Nanobody mutations at the surface of MazF6

This site on the mRNA interferase MazF6 from Gimesia panareensis posed a mixed chemical problem. Its strands and loops placed leucines and isoleucines beside charged side chains, so a binder had to cover nonpolar surface without depriving polar groups of partners. All structures and binding effects described here came from computational prediction, not from measurement.

Target sequence: MQRSDVILVEIPYVGAAGSKIRPALVMQNDVLNAQLNETIIAEITSNTRQRFRDNNVLIEITTSEGRATGLLSDSLVRGNRLHTVPQSDIQRVIGSLSDSLMQQVEAAVNNALDC

Starting nanobody: QVQLQESGGGLVQAGGSLRLSCAASERTLNNYVFGWFRQGPGKEREFAAAIWWDDGITYYADSVKGRFTISRDNDKNTVYLQMNSLKPDDTAVYYCAAKEYTLTGGGRPVWGELYWGQGTQVTVSS

Here is the predicted structure of the unmutated complex.
Amino acid sequence: MQRSDVILVEIPYVGAAGSKIRPALVMQNDVLNAQLNETIIAEITSNTRQRFRDNNVLIEITTSEGRATGLLSDSLVRGNRLHTVPQSDIQRVIGSLSDSLMQQVEAAVNNALDC
Amino acid sequence: QVQLQESGGGLVQAGGSLRLSCAASERTLNNYVFGWFRQGPGKEREFAAAIWWDDGITYYADSVKGRFTISRDNDKNTVYLQMNSLKPDDTAVYYCAAKEYTLTGGGRPVWGELYWGQGTQVTVSS
């Protein structure tokens, strides 16, 4: 996998036993992806109710950029929902974001982190 | 072009179970992802569950997780949706869908079009 990949990854439940396979966006740079056993991801959700928040980026699957992500419904990349996960927990690469969508995600993450 | 035929819908009481089937017309399904979607009265169609045919990895919407199970039978070229602990809010037309992909030399998918079945009605009475 590499930065900008859309992946299916196993994420442990907070406060409960078990884990959940979820779509996510690889955010960690590829130098670190090649050197480390972990990576940094942003969560992706199919709940688009908060699509106007500046910490979220809407992906519309009817667009050419959205189709390239492999997502099955309109979704949000959640710039405030960052995880460090083992690369071995990545189950599948299902697509990628365009450079334009990645720039929007970078802005959304910056907004969430006040950078 | 894959063709999809759903079956197994019907009327069931709350708390009950149903199993939906989706038969696919293609001989080889390894490069397909299959999904179940549903559309309740007056609502937009929403994603419920997906399965990648080749490795069997599944993914579920939060609204159905723990109650619905997607699976496949390689011998029958059929995808199933087992629905347990059904609620009146699960009342909907359920659609099978499939999307083909081709892997590039880097292992990244290039996606084809999304194909839909005709839908099957599920009605959950209180």

Residues were numbered sequentially along each chain, without an antibody scheme. Every mutation was in the binder, and each mutant was compared with the template, the best design up to that point.

The first mutant, Trp52Asp, replaced a CDR2 ring that lay against target Leu8, Arg92 and Ile94. Predicted binding was greatly reduced. No reliable pose emerged, probably because a small carboxylate could not cover the two aliphatic side chains, whatever its attraction to the arginine.

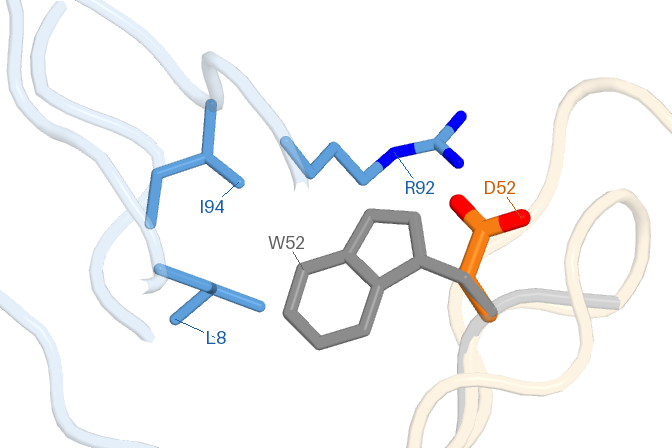
Trp52Asp laid onto the template's pose, with the old side chain gray, the new one orange, and target Leu8, Arg92 and Ile94 blue. Only one of the repeated predictions is pictured each time, with dashes for its possible hydrogen bonds; a bond that most other predictions lack is treated as absent in the text.

Asp55Thr, also in CDR2, removed a charge that had paired with target Arg92. Predicted binding was essentially unchanged. Threonine hydrogen-bonded to the same arginine, suggesting that a neutral partner could suffice. Elsewhere, binder Pro109 reached target Val93, while binder Val33 and Phe37 left target Leu72.

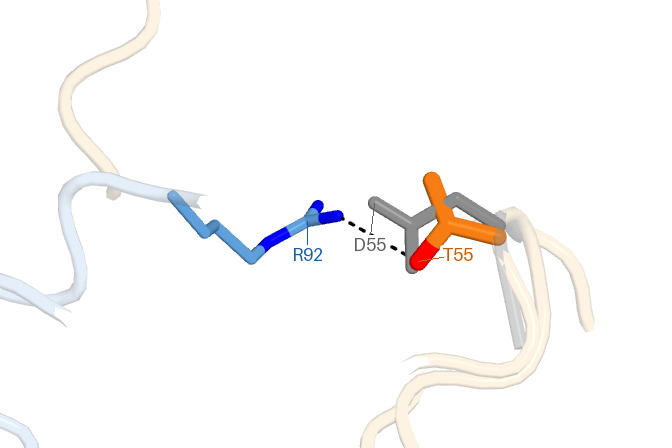
Asp55Thr beside target Arg92.

Asp55Glu lengthened that partner of target Arg92, and the accompanying Pro109Lys replaced a CDR3 residue resting on target Ile94 and Gly95. Predicted affinity stayed about the same. Glutamate kept the salt bridge, while lysine touched target Ile94 and hydrogen-bonded to the backbone of target Val93, perhaps an even exchange.

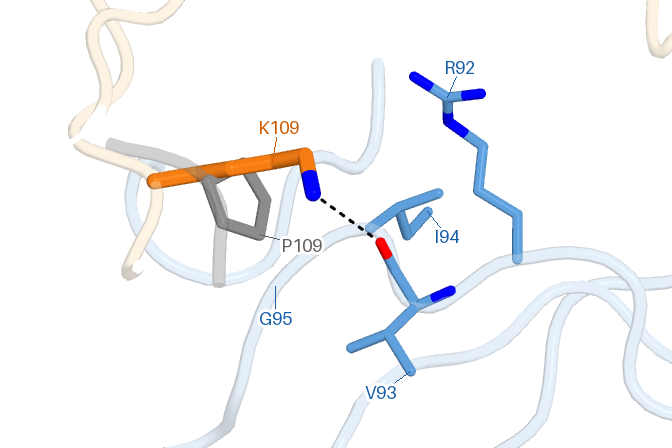
Pro109Lys with target Arg92, Val93, Ile94 and Gly95.

Arg108Tyr changed a CDR3 residue that touched target Gln2 and formed a salt bridge with target Asp5. The mutation was predicted to improve binding and entered the template. Tyrosine hydrogen-bonded to both residues and packed against target Asp5 and Val93, a combination that may have suited this background. New contacts elsewhere included a hydrogen bond from binder Lys99 to the backbone of target Leu71.

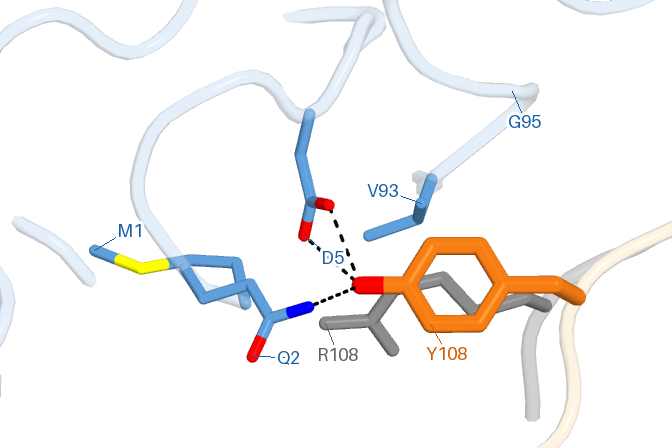
Arg108Tyr with target Gln2, Asp5 and Val93.

Leu114Phe enlarged a CDR3 side chain that only grazed target Ile61 and Leu72. Predicted binding hardly moved. The ring settled against target Leu72, but binder Lys99 lost target Leu71 and Leu72, and binder Phe47 lost target Ser46, possibly cancelling the gain.

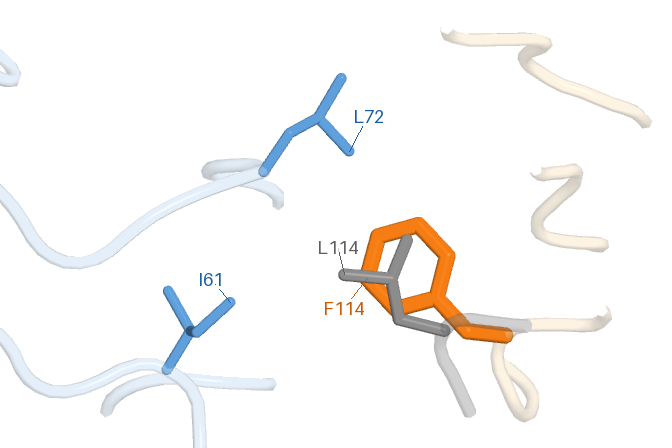
Leu114Phe near target Ile61 and Leu72.

In CDR1, Val33Ile added one carbon to a residue already resting on target Leu72. Predicted affinity was lower. Isoleucine met the same leucine, so the contacts did not explain the loss, although crowding was a possibility.

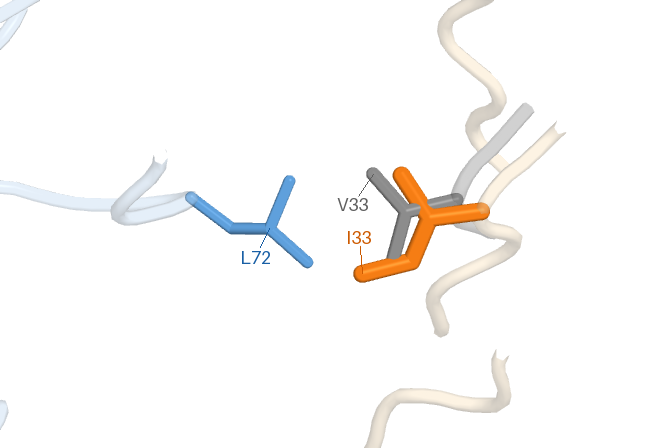
Val33Ile beside target Leu72.

Asp55Glu was next made alone, at the salt bridge to target Arg92. It left predicted binding about the same. The bridge persisted, and the flexible arginine presumably accommodated either length of acid.

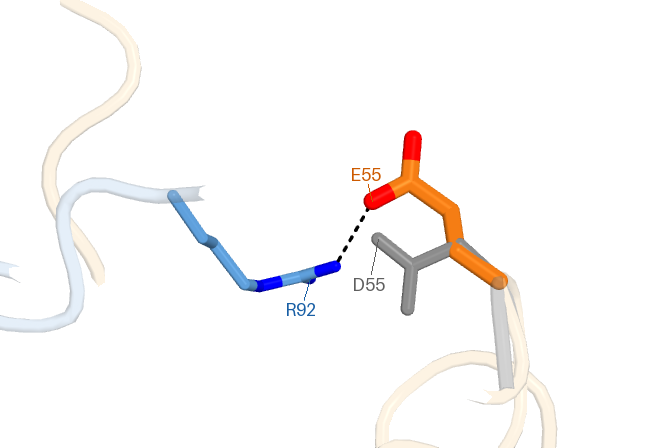
Asp55Glu beside target Arg92.

Trp52Tyr exchanged the indole lying on target Leu8, Arg92 and Ile94 for a phenol. Predicted binding was improved, and this mutant became the template. Tyrosine retained all three contacts. The smaller ring may have fitted more comfortably, though the contacts alone did not show why it was preferred.

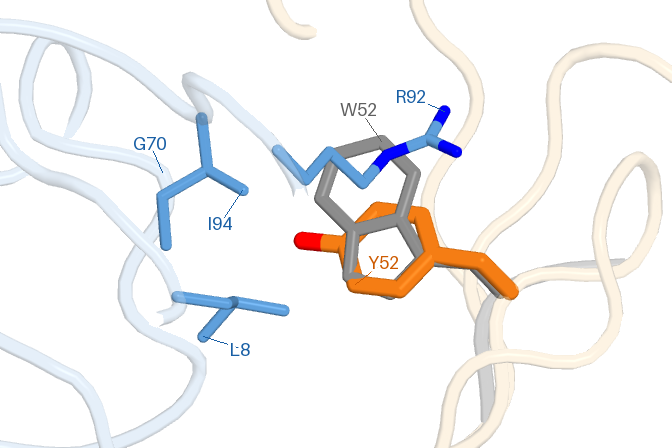
Trp52Tyr with target Leu8, Gly70, Arg92 and Ile94.

Tyr108Leu and Pro109Asn came together. The tyrosine had hydrogen-bonded to target Gln2 and Asp5 and touched target Val93, and the proline had rested on target Ile94. The pair was predicted to impair binding severely. Leucine reached target Val93 and Ile94, asparagine found no stable partner, and the pose shifted. Binder Trp111 lost its contact with target Gly70 and its hydrogen bond to the backbone of target Ile94. Removing polar contacts and proline's rigidity may have unsettled the loop, but neither mutation could be blamed alone.

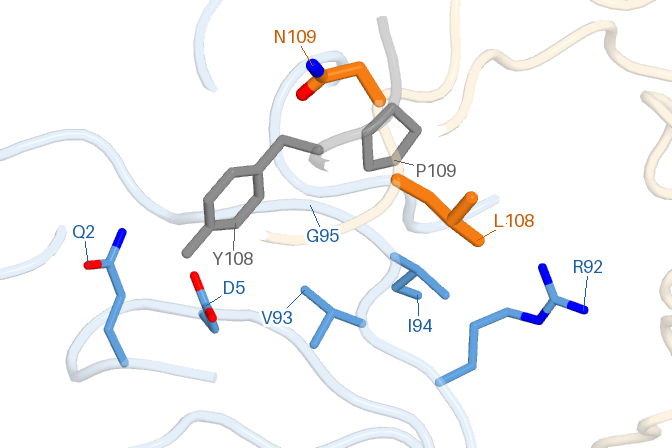
Tyr108Leu and Pro109Asn with target Gln2, Asp5, Val93 and Ile94.

Thr58Ser in CDR2 and Leu114Met in CDR3 altered residues that merely brushed target Ile21 and Leu72, respectively. Predicted affinity was higher, and both joined the template. Serine remained peripheral, whereas methionine packed against target Leu72. Binder Ile57 also met target Arg92, and binder Lys65 met target Lys20. A flexible nonpolar chain plausibly fitted well beside the leucine, but the two mutations' effects were not separated.

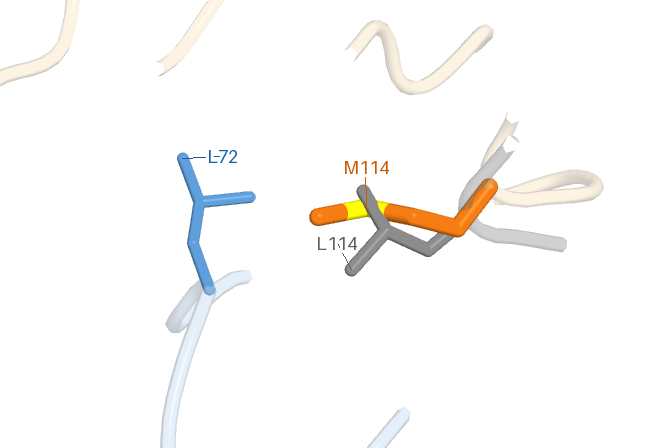
Leu114Met beside target Leu72.

Asp55Gln and Tyr59Met removed a salt bridge to target Arg92 and a CDR2 ring spanning target Leu8, Ile21 and Pro23. Together they reduced predicted binding. Glutamine hydrogen-bonded to the arginine, and methionine kept the leucine and isoleucine but missed the proline. Binder Phe47 lost target Leu72, and binder Ile57 lost target Gln91 and Arg92. Since position 55 had tolerated a neutral residue, losing the ring was the likelier cause, though an unproven one.

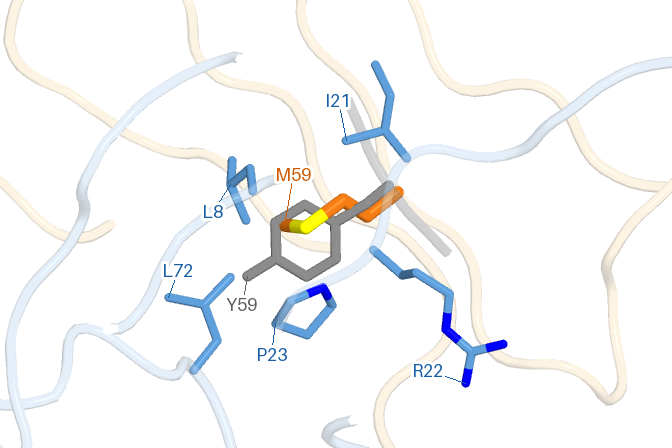
Tyr59Met with target Leu8, Ile21 and Pro23.

Ile57Leu moved the branch in a CDR2 side chain touching target Ile21, Gln91 and Arg92. Predicted affinity was similar. Leucine kept those neighbors and added target Leu8, so either shape appeared to serve.

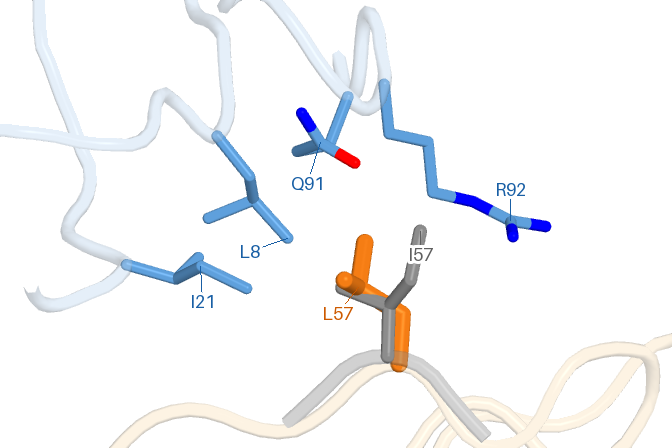
Ile57Leu with target Leu8, Ile21, Gln91 and Arg92.

Ser58Val removed a hydroxyl from a residue at the fringe of target Ile21. No clear change in predicted binding followed. Valine was just as peripheral, which probably explained the tolerance, although binder Ile57 slipped off target Arg92.

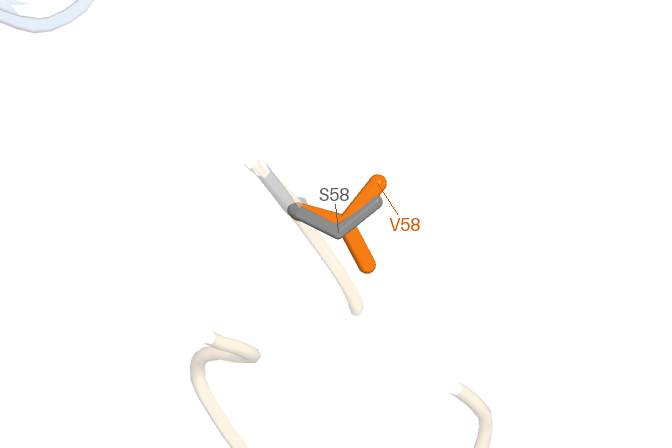
Ser58Val, with no target residue near enough to be drawn.

Tyr59Trp enlarged the ring over target Leu8, Ile21 and Pro23, while Gly107Thr added a side chain where CDR3 skirted target Val93. Predicted binding remained about level. Tryptophan kept the ring's contacts and extended to target Leu72, and threonine made no lasting contact. Touching more surface apparently was not enough in itself.

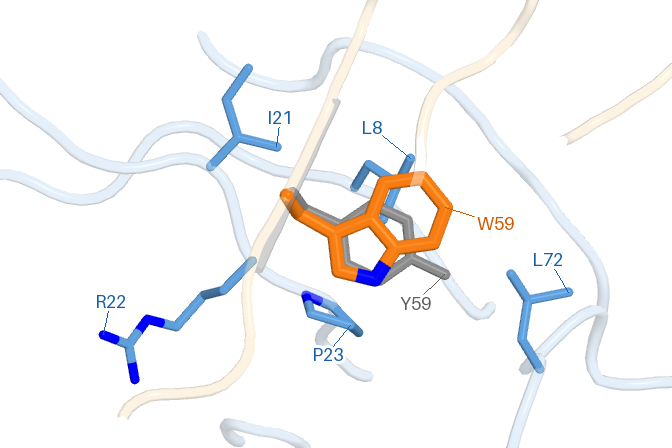
Tyr59Trp with target Leu8, Ile21, Pro23 and Leu72.

Tyr108Ser shortened the residue that engaged target Gln2, Asp5 and Val93. The mutant's predicted affinity was close to the template's. Serine lay against target Gly95 and hydrogen-bonded to its backbone, which may have made up for the missing ring.

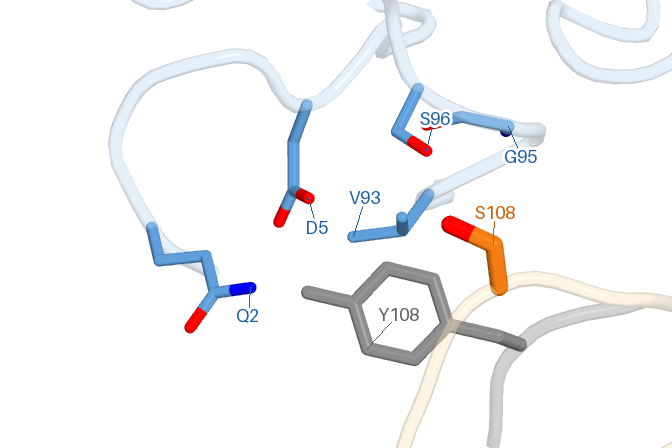
Tyr108Ser with target Gln2, Asp5, Val93 and Gly95.

In CDR3, Tyr101Phe took the hydroxyl from a residue hydrogen-bonded to target Arg92. Predicted binding was effectively unchanged. Phenylalanine scarcely reached the arginine, and binder Ile57 lost contact with it too. Binder Asp54 and Asp55 probably supplied enough polar partners.

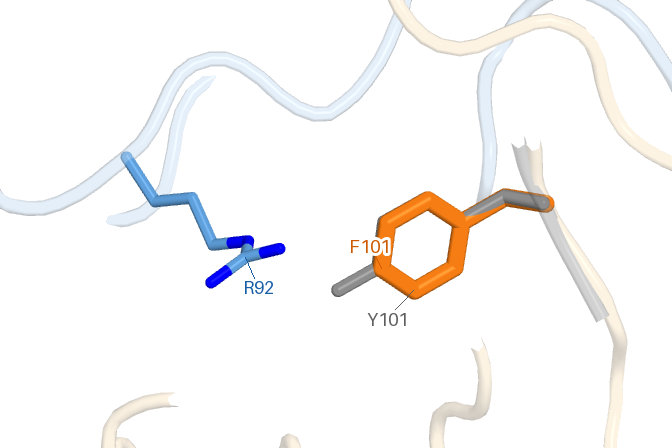
Tyr101Phe near target Arg92.

Tyr108Arg restored the starting residue in place of the ring contacting target Gln2, Asp5 and Val93. This made little difference to predicted binding. Arginine again touched the glutamine and formed a salt bridge with the aspartate. Tyrosine's earlier advantage may have depended on the surrounding sequence, but the contacts did not resolve this.

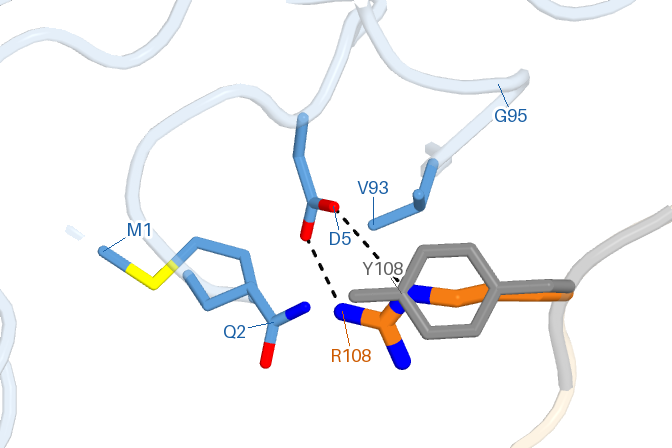
Tyr108Arg with target Gln2, Asp5 and Val93.

Asp55Ser replaced an acid that both leaned on target Arg92 and paired with its charge. Predicted affinity held roughly steady. Binder Ile57 lost the arginine, but serine hydrogen-bonded to it, again suggesting that this position needed no charge.

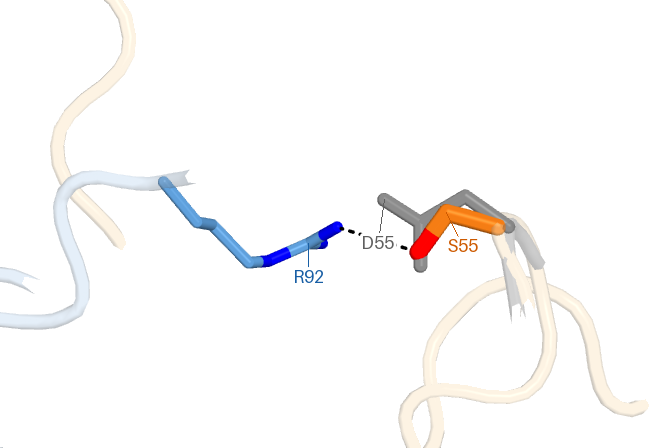
Asp55Ser beside target Arg92.

The best design carried Trp52Tyr, Thr58Ser, Arg108Tyr and Leu114Met. Its interface was confidently modelled, and its predicted affinity was much higher than that of the starting nanobody.

Final sequence: QVQLQESGGGLVQAGGSLRLSCAASERTLNNYVFGWFRQGPGKEREFAAAIYWDDGISYYADSVKGRFTISRDNDKNTVYLQMNSLKPDDTAVYYCAAKEYTLTGGGYPVWGEMYWGQGTQVTVSS

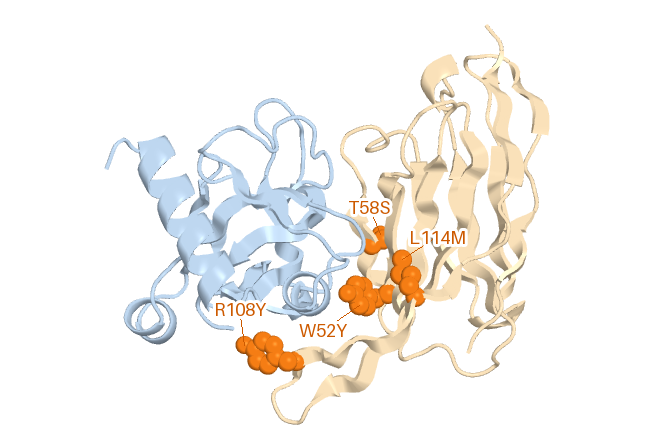
The final complex, with the target pale blue, the binder pale orange and the side chains that differ from the start as orange spheres.

Overall, the predictions favored aromatic cover on the target's strands. Binder position 52 did best with tyrosine over target Leu8, Arg92 and Ile94, and position 59 accepted tyrosine or tryptophan over target Leu8, Ile21 and Pro23. Target Leu72 was surrounded by binder Val33, Phe37, Phe47, Lys99 and a flexible Met114, the last favored in combination with Ser58. Target Arg92 drew polar partners from binder Asp54, Asp55 and Tyr101, although the charge at 55 or the hydroxyl at 101 could be spared.

In CDR3, the favored designs kept binder Pro109 and Trp111 against target Ile94, with a side chain capable of polar contacts at 108, where tyrosine, arginine and serine were ultimately comparable. The predictions argued most strongly against aspartate at 52 and against Leu108 combined with Asn109, and also against isoleucine at 33 and Gln55 combined with Met59.